# Tuning a nanobody against a CPCC domain protein

The target is a cysteine-rich CPCC domain-containing protein from Zavarzinia aquatilis, possibly one domain of it: MLKPPYRCPCCRSRTFYEQGGLEICPVCFWEDDGQGDLDADEVHGGPNGSLSLTAARRNYAACGASDPLYQDSVRPLTEDER

The starting binder is a nanobody (VHH): QVQLVETGGGLVQAGGSLRLSCAASGRTSSIYYTAWFRQAPGTEREFVALISWRGGTLYADSVKGRFVISRDNDKNMAYLQMNSLKSEDTAIYYCGASTTLLRSSLYYDSYYDYWGQGTQVTVSS

Predicted structure:
């Protein structure tokens, strides 16, 4: 099984096979709407709702999930996701 | 644990429209993605469109601007509105659902755990 080559922009785990492909990161539950560093402060209002990427990164640092709502759904990254 | 049934297929003239429905039953609250795939004779099953549990949508380039995926969570239904149909849209259309976050691309049929039996769409010129 091929390893995902792309990192989730929220938690930096290697969990994505596409960039901007709506994949849900299993480590932090960020849904990849294509946001990155250049537009991290924007709220796009799509699948991540009222979260900007910046806010999601802050949430991940504080509670281990992109949104506290998902704290019970996420999991730690695996060694091959580093 | 999830059953899917497609309806709405049929014969339609080029340029016409059809709406496909995917009825989900069972443990539908576990679904992360619902997707439509299609398969024409002599080809591999190809991705058409998906909708995520939080409402994100993604389309194959070949159908962008013509097809619209939507859902009604109260009825556990997903829909594929197909407009401006072309002969190359002729295929069996399958609804798939994923209840786990797998390590593969969403464009691959192997991402999806559950499938309906398919509904035929035939576009005549």
């Amino acid at each position: 099984m091929l390893k995902p080559p792309y990192r989730c922009p929220c938690c930096r785990s290697r969990t994505f096979y596409e960039q901007g492909g709506l994949e849900i990161c299993p480590v932090c539950f960020w849904e990849d709407d294509g946001q990155g560093d250049l537009d991290a402060d924007e709220v796009h209002g799509g699948p991540n709702g009222s979260l900007s990427l910046t806010a999601a990164r802050r949430n991940y640092a504080a509670c281990g999930a992109s949104d506290p709502l998902y704290q019970d759904s996420v999991r730690p990254l695996t060694e091959d996701e580093r | 644990q999830v059953q899917l049934v497609e309806t709405g297929g049929g014969l339609v003239q080029a340029g016409g429209s059809l709406r496909l429905s995917c009825a989900a039953s069972g443990r539908t609250s576990s679904i992360y993605y619902t997707a439509w795939f299609r398969q024409a004779p002599g080809t591999e099953r190809e991705f058409v469109a998906l909708i995520s549990w939080r409402g994100g949508t993604l389309y194959a380039d070949s159908v962008k601007g013509r097809f619209v995926i939507s859902r009604d969570n109260d009825k556990n239904m997903a829909y594929l509105q197909m407009n401006s149909l072309k002969s190359e849209d002729t295929a069996i259309y399958y609804c798939g659902a994923s209840t786990t976050l797998l390590r593969s691309s969403l464009y691959y049929d192997s991402y999806y755990d559950y499938w309906g039996q398919g509904t035929q769409v035939t576009v005549s010129s």

Numbering runs sequentially along each chain, not by an antibody scheme. Every structure and binding outcome here is computed, and none is measured.

The site spans the target's strand residues L22, E23, I24, F29, W30 and E31, loop residues including T15, Y17, E18, P26, P47, Y70 and R75, and E81 in a helix. The binder meets it with all three CDR loops. Each mutant is compared with the current lead, initially the starting binder.

## R to L at position 103

Does this CDR3 replacement weaken or strengthen binding?

Prediction: It weakens it greatly.

The binder's R103 packs on target Y17, hydrogen-bonds to it through the backbone, and forms salt bridges with target D80 and E81, though it lies near the like-charged R75. With leucine, no reliable pose emerges. A greasy, neutral side chain may suit this acidic corner poorly. The lead stays.

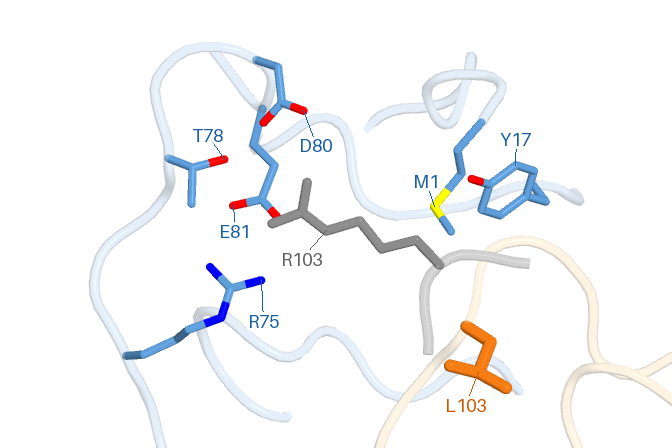
R to L at position 103, overlaid on the earlier pose near target Y17, D80 and E81, with the old side chain gray, the new one orange and target residues blue. Only one of the repeated predictions is pictured each time, with dashes for its possible hydrogen bonds; the text counts only contacts that most of the models share.

## S to R at position 52

What is the binding outcome of this CDR2 replacement?

Prediction: A large reduction.

The binder's S52 hydrogen-bonds to target E31. Arginine might seem a natural partner for glutamate, but the mutant cannot be placed with confidence. There is probably too little room for it, and serine stays.

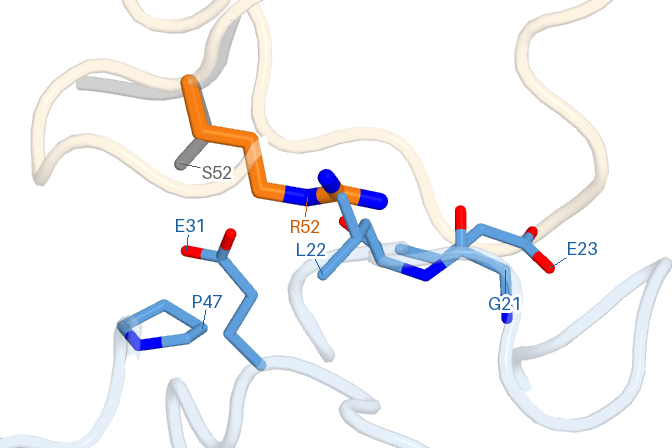
S to R at position 52, overlaid on the earlier pose near target L22, E23 and E31.

## R to K at position 103

Is lysine at this CDR3 position likely to improve, impair or maintain binding?

Prediction: It likely improves it.

Lysine only grazes target Y17, giving up arginine's salt bridges and its closeness to target R75. Binder L102 gains packing on target P4, while binder W53 leaves target F29. The salt bridges thus appear dispensable. Given the leucine result, positive charge may still help, with lysine perhaps avoiding repulsion from R75. This mutant becomes the current lead.

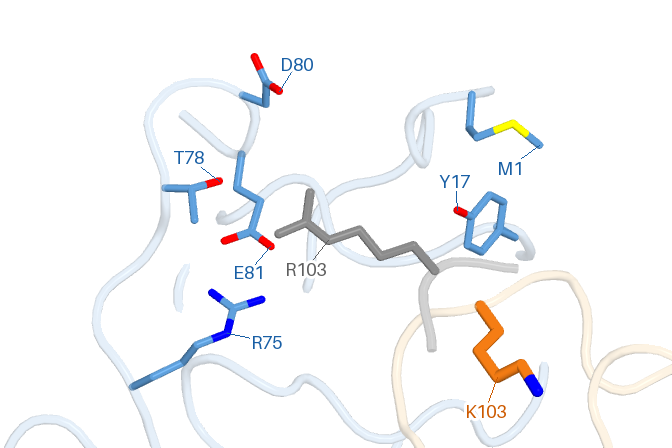
R to K at position 103, with target Y17, R75, D80 and E81.

## G to L at position 56 and L to W at position 102

Should we expect this pair to leave binding intact, or change it?

Prediction: Change it, much for the worse.

The binder's G56, in CDR2, brushes target L22, E31 and P47, and L102, in CDR3, packs on target P4, T15 and P26. Enlarging both leaves no dependable pose. Crowding is plausible, but neither replacement can be blamed alone. Both are dropped.

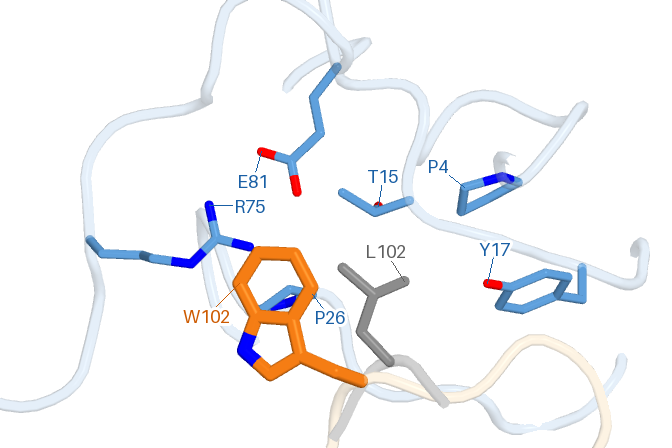
L to W at position 102, overlaid on the earlier pose near target P4, T15 and P26.

## L to E at position 102

Does glutamate in this part of CDR3 weaken or strengthen binding?

Prediction: It weakens it sharply.

The binder's leucine rests on target P4, T15 and P26, whereas the glutamate mutant finds no convincing pose. A charged group is probably a poor match for this largely nonpolar patch. Leucine stays.

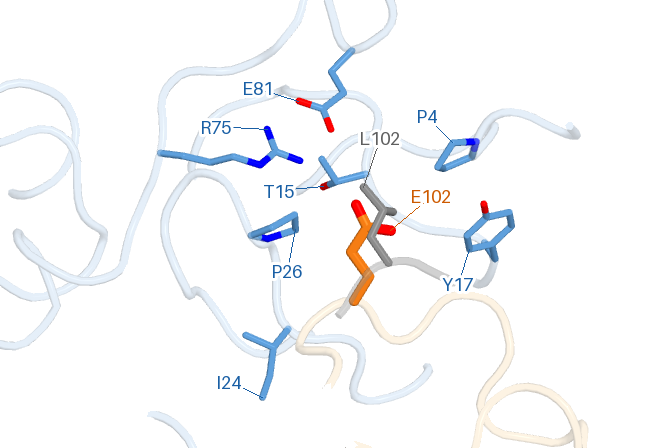
L to E at position 102, overlaid on the earlier pose near target P26, R75 and E81.

## T to S at position 100

What happens to binding when this CDR3 residue loses a methyl group?

Prediction: A steep reduction.

The binder's T100 has no consistent target contact, yet serine leaves the pose uncertain. Contacts do not explain this, though threonine's branch may help shape the loop. The lead is unchanged.

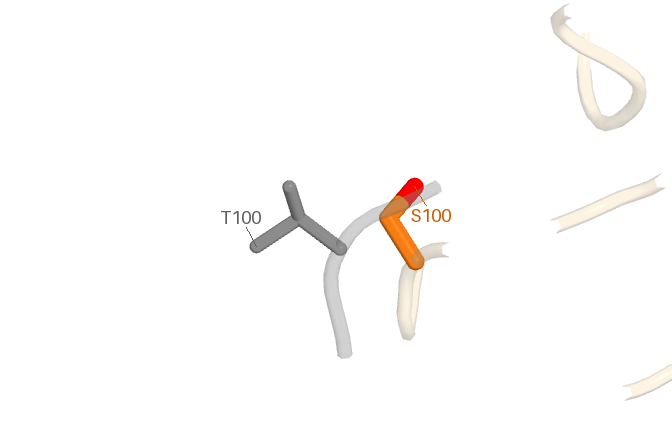
T to S at position 100, with no target residue near enough to draw.

## S to I at position 104

Would isoleucine at this CDR3 position improve, impair or maintain binding?

Prediction: It likely impairs it severely.

The binder's serine lightly touches target Y17 and E23, and isoleucine only skims Y17. The pose shifts: binder L58 loses target G21, and binder L102 loses target P4 and T15. The branched bulk seems to disturb neighboring packing for little return. Serine stays.

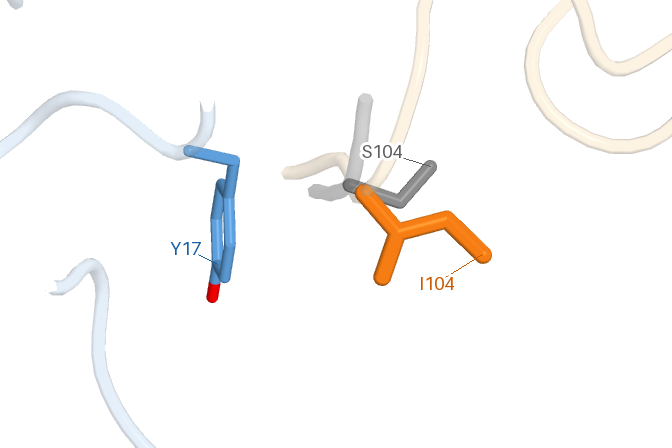
S to I at position 104, with target Y17.

## R to K at position 54 and Y to N at position 107

Will binding stay intact with these replacements, or change?

Prediction: Change, and far for the worse.

In CDR2, binder R54 forms a salt bridge with target E31, hydrogen-bonds to Y70 and the F29 backbone, and packs on P47 and Y70. In CDR3, binder Y107 packs on target E18. The mutant has no trustworthy pose. Lysine lacks arginine's flat array of hydrogen-bond donors and asparagine lacks tyrosine's ring, so either could be responsible. Neither is kept.

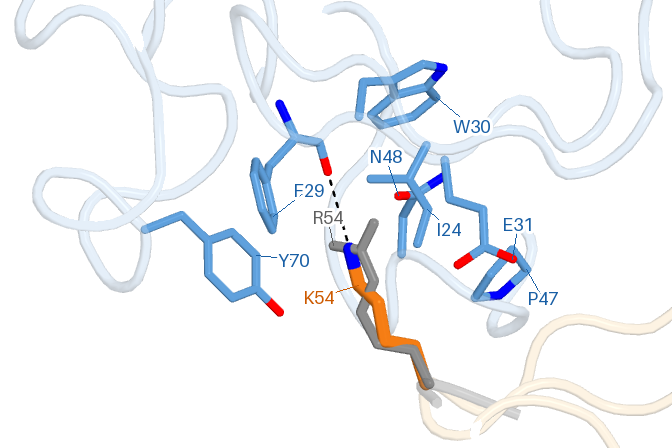
R to K at position 54, with target F29, E31, P47 and Y70.

## S to N at position 105

Does this CDR3 replacement weaken or strengthen binding?

Prediction: It weakens it substantially.

The binder's S105 hydrogen-bonds to target E18 and packs against it. Asparagine can also donate hydrogen bonds, but gives no clear pose, perhaps because its longer amide does not fit the spacing. Serine stays.

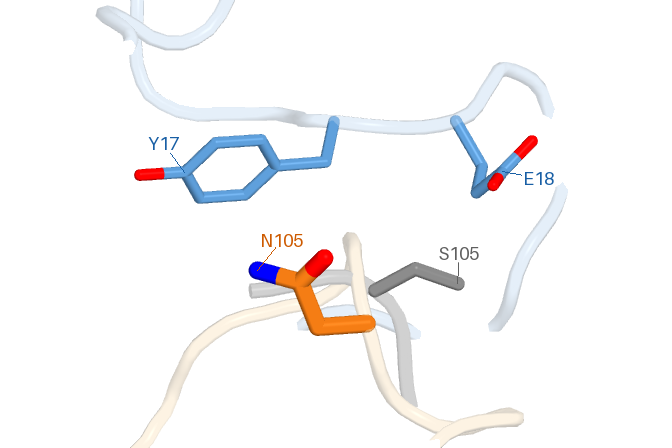
S to N at position 105, overlaid on the earlier pose near target Y17 and E18.

## S to V at position 104

What is the binding outcome of valine in this CDR3 position?

Prediction: A reduction.

Where the binder's serine grazes target Y17 and E23, valine packs on target M1, and binder K103 gains a backbone hydrogen bond to Y17. Added contacts do not guarantee a better design. As with isoleucine, a branched hydrophobic residue may sit badly in this loop. The lead stays.

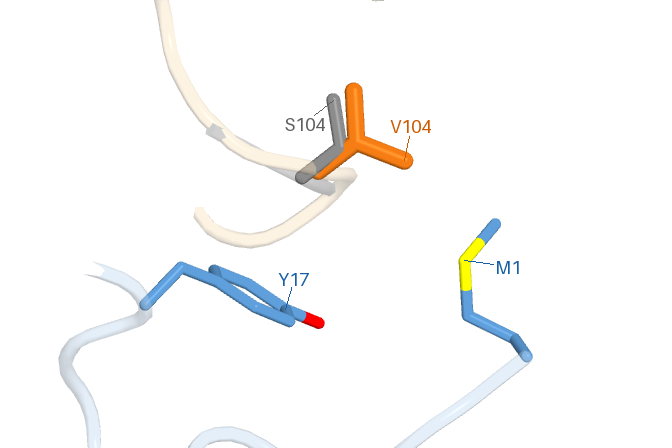
S to V at position 104, with target M1 and Y17.

## W to I at position 53 and T to I at position 57

Are these CDR2 replacements likely to improve, impair or maintain binding?

Prediction: They likely improve it.

The binder's W53 packs on target I24 and Y70, while I53 packs on target F29. Binder position 57 just brushes target L22 before and after. Binder R54 loses its salt bridge to target E31, but gains packing on F29 and E31 and a hydrogen bond to the P47 backbone. Binder L58 and L101 lose target G21 and F29, respectively.

A smaller neighbor may let R54 settle differently, though the credit cannot be divided between the replacements. Both enter the current lead.

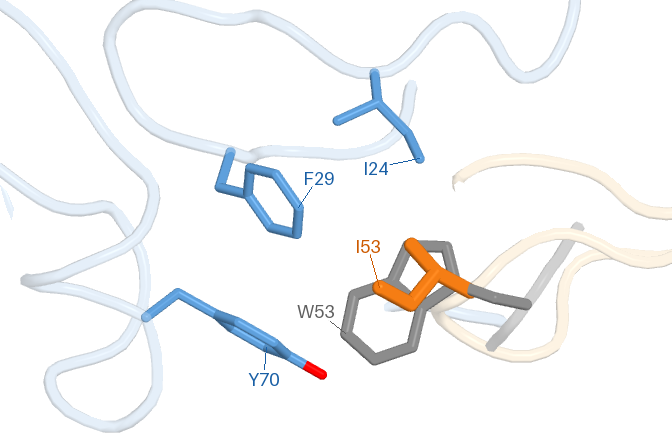
W to I at position 53, with target I24, F29 and Y70.

## L to E at position 102, with I53 and I57 present

Should we expect glutamate to leave binding intact in this setting, or change it?

Prediction: Change it, for the worse.

The binder's leucine packs on target T15 and P26. Glutamate keeps P26 and forms a salt bridge with target R75, but loses T15 and approaches the like-charged E81. Binder L58 also loses target L22. The salt bridge apparently cannot repay lost packing and repulsion, so leucine stays.

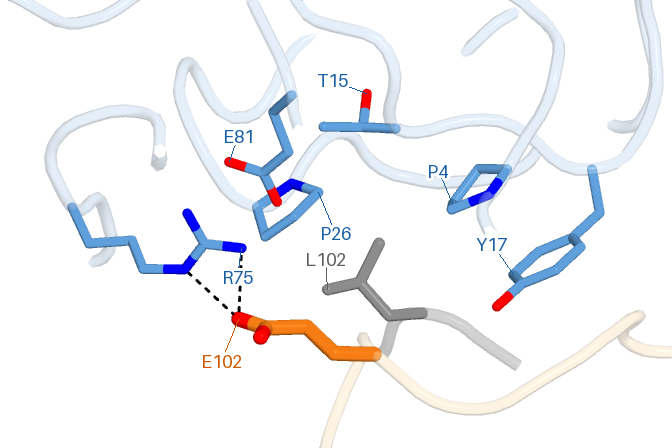
L to E at position 102, with target T15, P26, R75 and E81.

## S to P at position 98

Does proline early in CDR3 weaken or strengthen binding?

Prediction: It weakens it considerably.

Neither residue holds a lasting target contact, but binder L102 loses its packing on target T15 and P26. Proline restricts the backbone and may misdirect the loop further along. It is dropped.

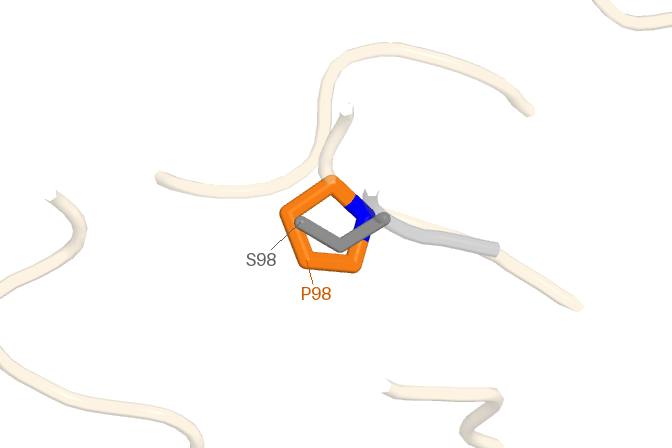
S to P at position 98, with no target residue within drawing range.

## G to H at position 56

What does this CDR2 replacement do to binding?

Prediction: It brings a large reduction.

The binder's glycine lies just against target L22, E31 and P47, and histidine yields no credible pose. Together with the earlier mutant carrying leucine here, this suggests tight space or a turn that needs glycine. G56 stays.

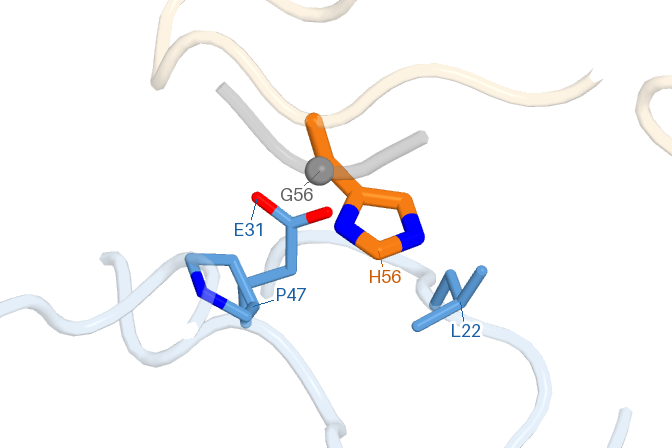
G to H at position 56, with target L22, E31 and P47.

## L to T at position 58

Would threonine in this part of CDR2 improve, impair or maintain binding?

Prediction: It likely impairs it.

Both residues pack on target L22. Binder S105 gains a hydrogen bond to target E18, binder Y107 one to the target G21 backbone, and binder L106 packs on target E23, while binder S104 loses target Y17. These contacts do not readily explain the decline, although threonine offers less nonpolar surface. Leucine stays.

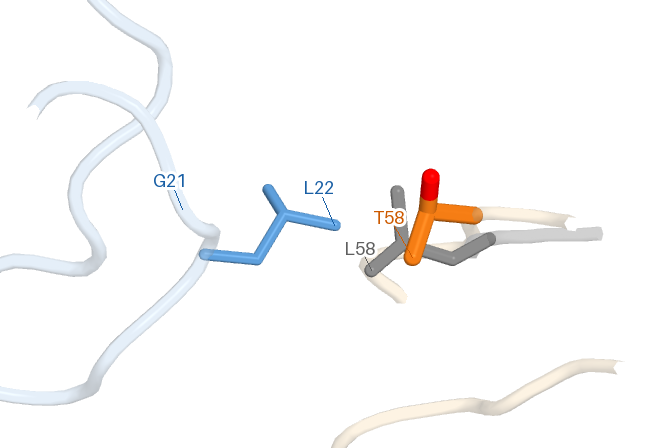
L to T at position 58, with target G21 and L22.

## Y to R at position 108

Should this CDR3 replacement leave binding intact, or change it?

Prediction: Change it, for the better.

Neither side chain touches the target consistently, and binder L58 loses its packing on target L22, so contacts do not account for the gain. Positive charge may complement the acidic target from a distance. This mutant becomes the current lead.

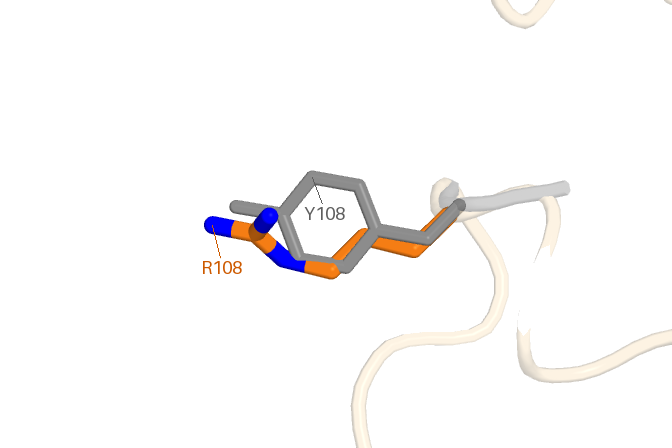
Y to R at position 108, with no target residue close enough to show.

## The resulting design

The best design carries W to I at position 53, T to I at position 57, R to K at position 103 and Y to R at position 108. It is predicted to bind far better than the start, with a confidently modelled interface.

Final sequence: QVQLVETGGGLVQAGGSLRLSCAASGRTSSIYYTAWFRQAPGTEREFVALISIRGGILYADSVKGRFVISRDNDKNMAYLQMNSLKSEDTAIYYCGASTTLLKSSLYRDSYYDYWGQGTQVTVSS

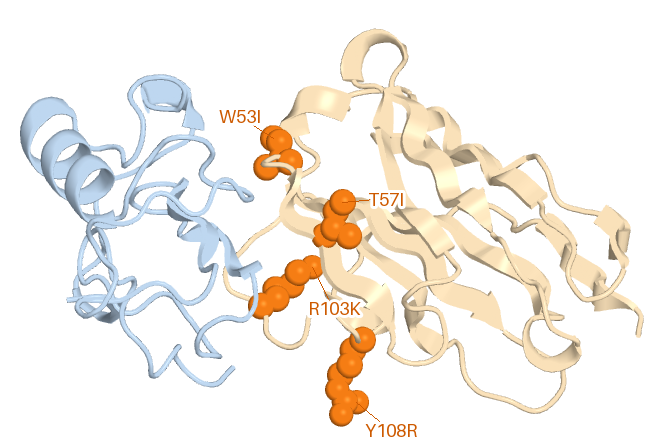
The final complex, with the target pale blue, the binder pale orange and side chains that differ from the start as orange spheres.

## What this target wants from a binder

The predictions favor nonpolar packing framed by well-placed polar groups. Binder Y32 and I53 cover target F29, while binder Y33 packs on target I24 and hydrogen-bonds to the L22 and I24 backbone. Binder leucines at 101, 102 and 106 cover target I24, P26, T15 and L22.

Binder R54 is the polar hub, hydrogen-bonding to target N48 and the F29 and P47 backbone, packing on Y70 and forming a salt bridge with D67. Small binder residues are favored nearby and in CDR3: S52 against target E31, G56, S104 against target Y17, and S105. Binder K103, R108, T100 and L58 are also preferred, despite making no steady contact in the final model.

The predictions disfavor bulk at the binder's small positions, glutamate at 102, leucine at 103 and proline at 98. They also caution against choosing a replacement merely because it offers a salt bridge or extra contact.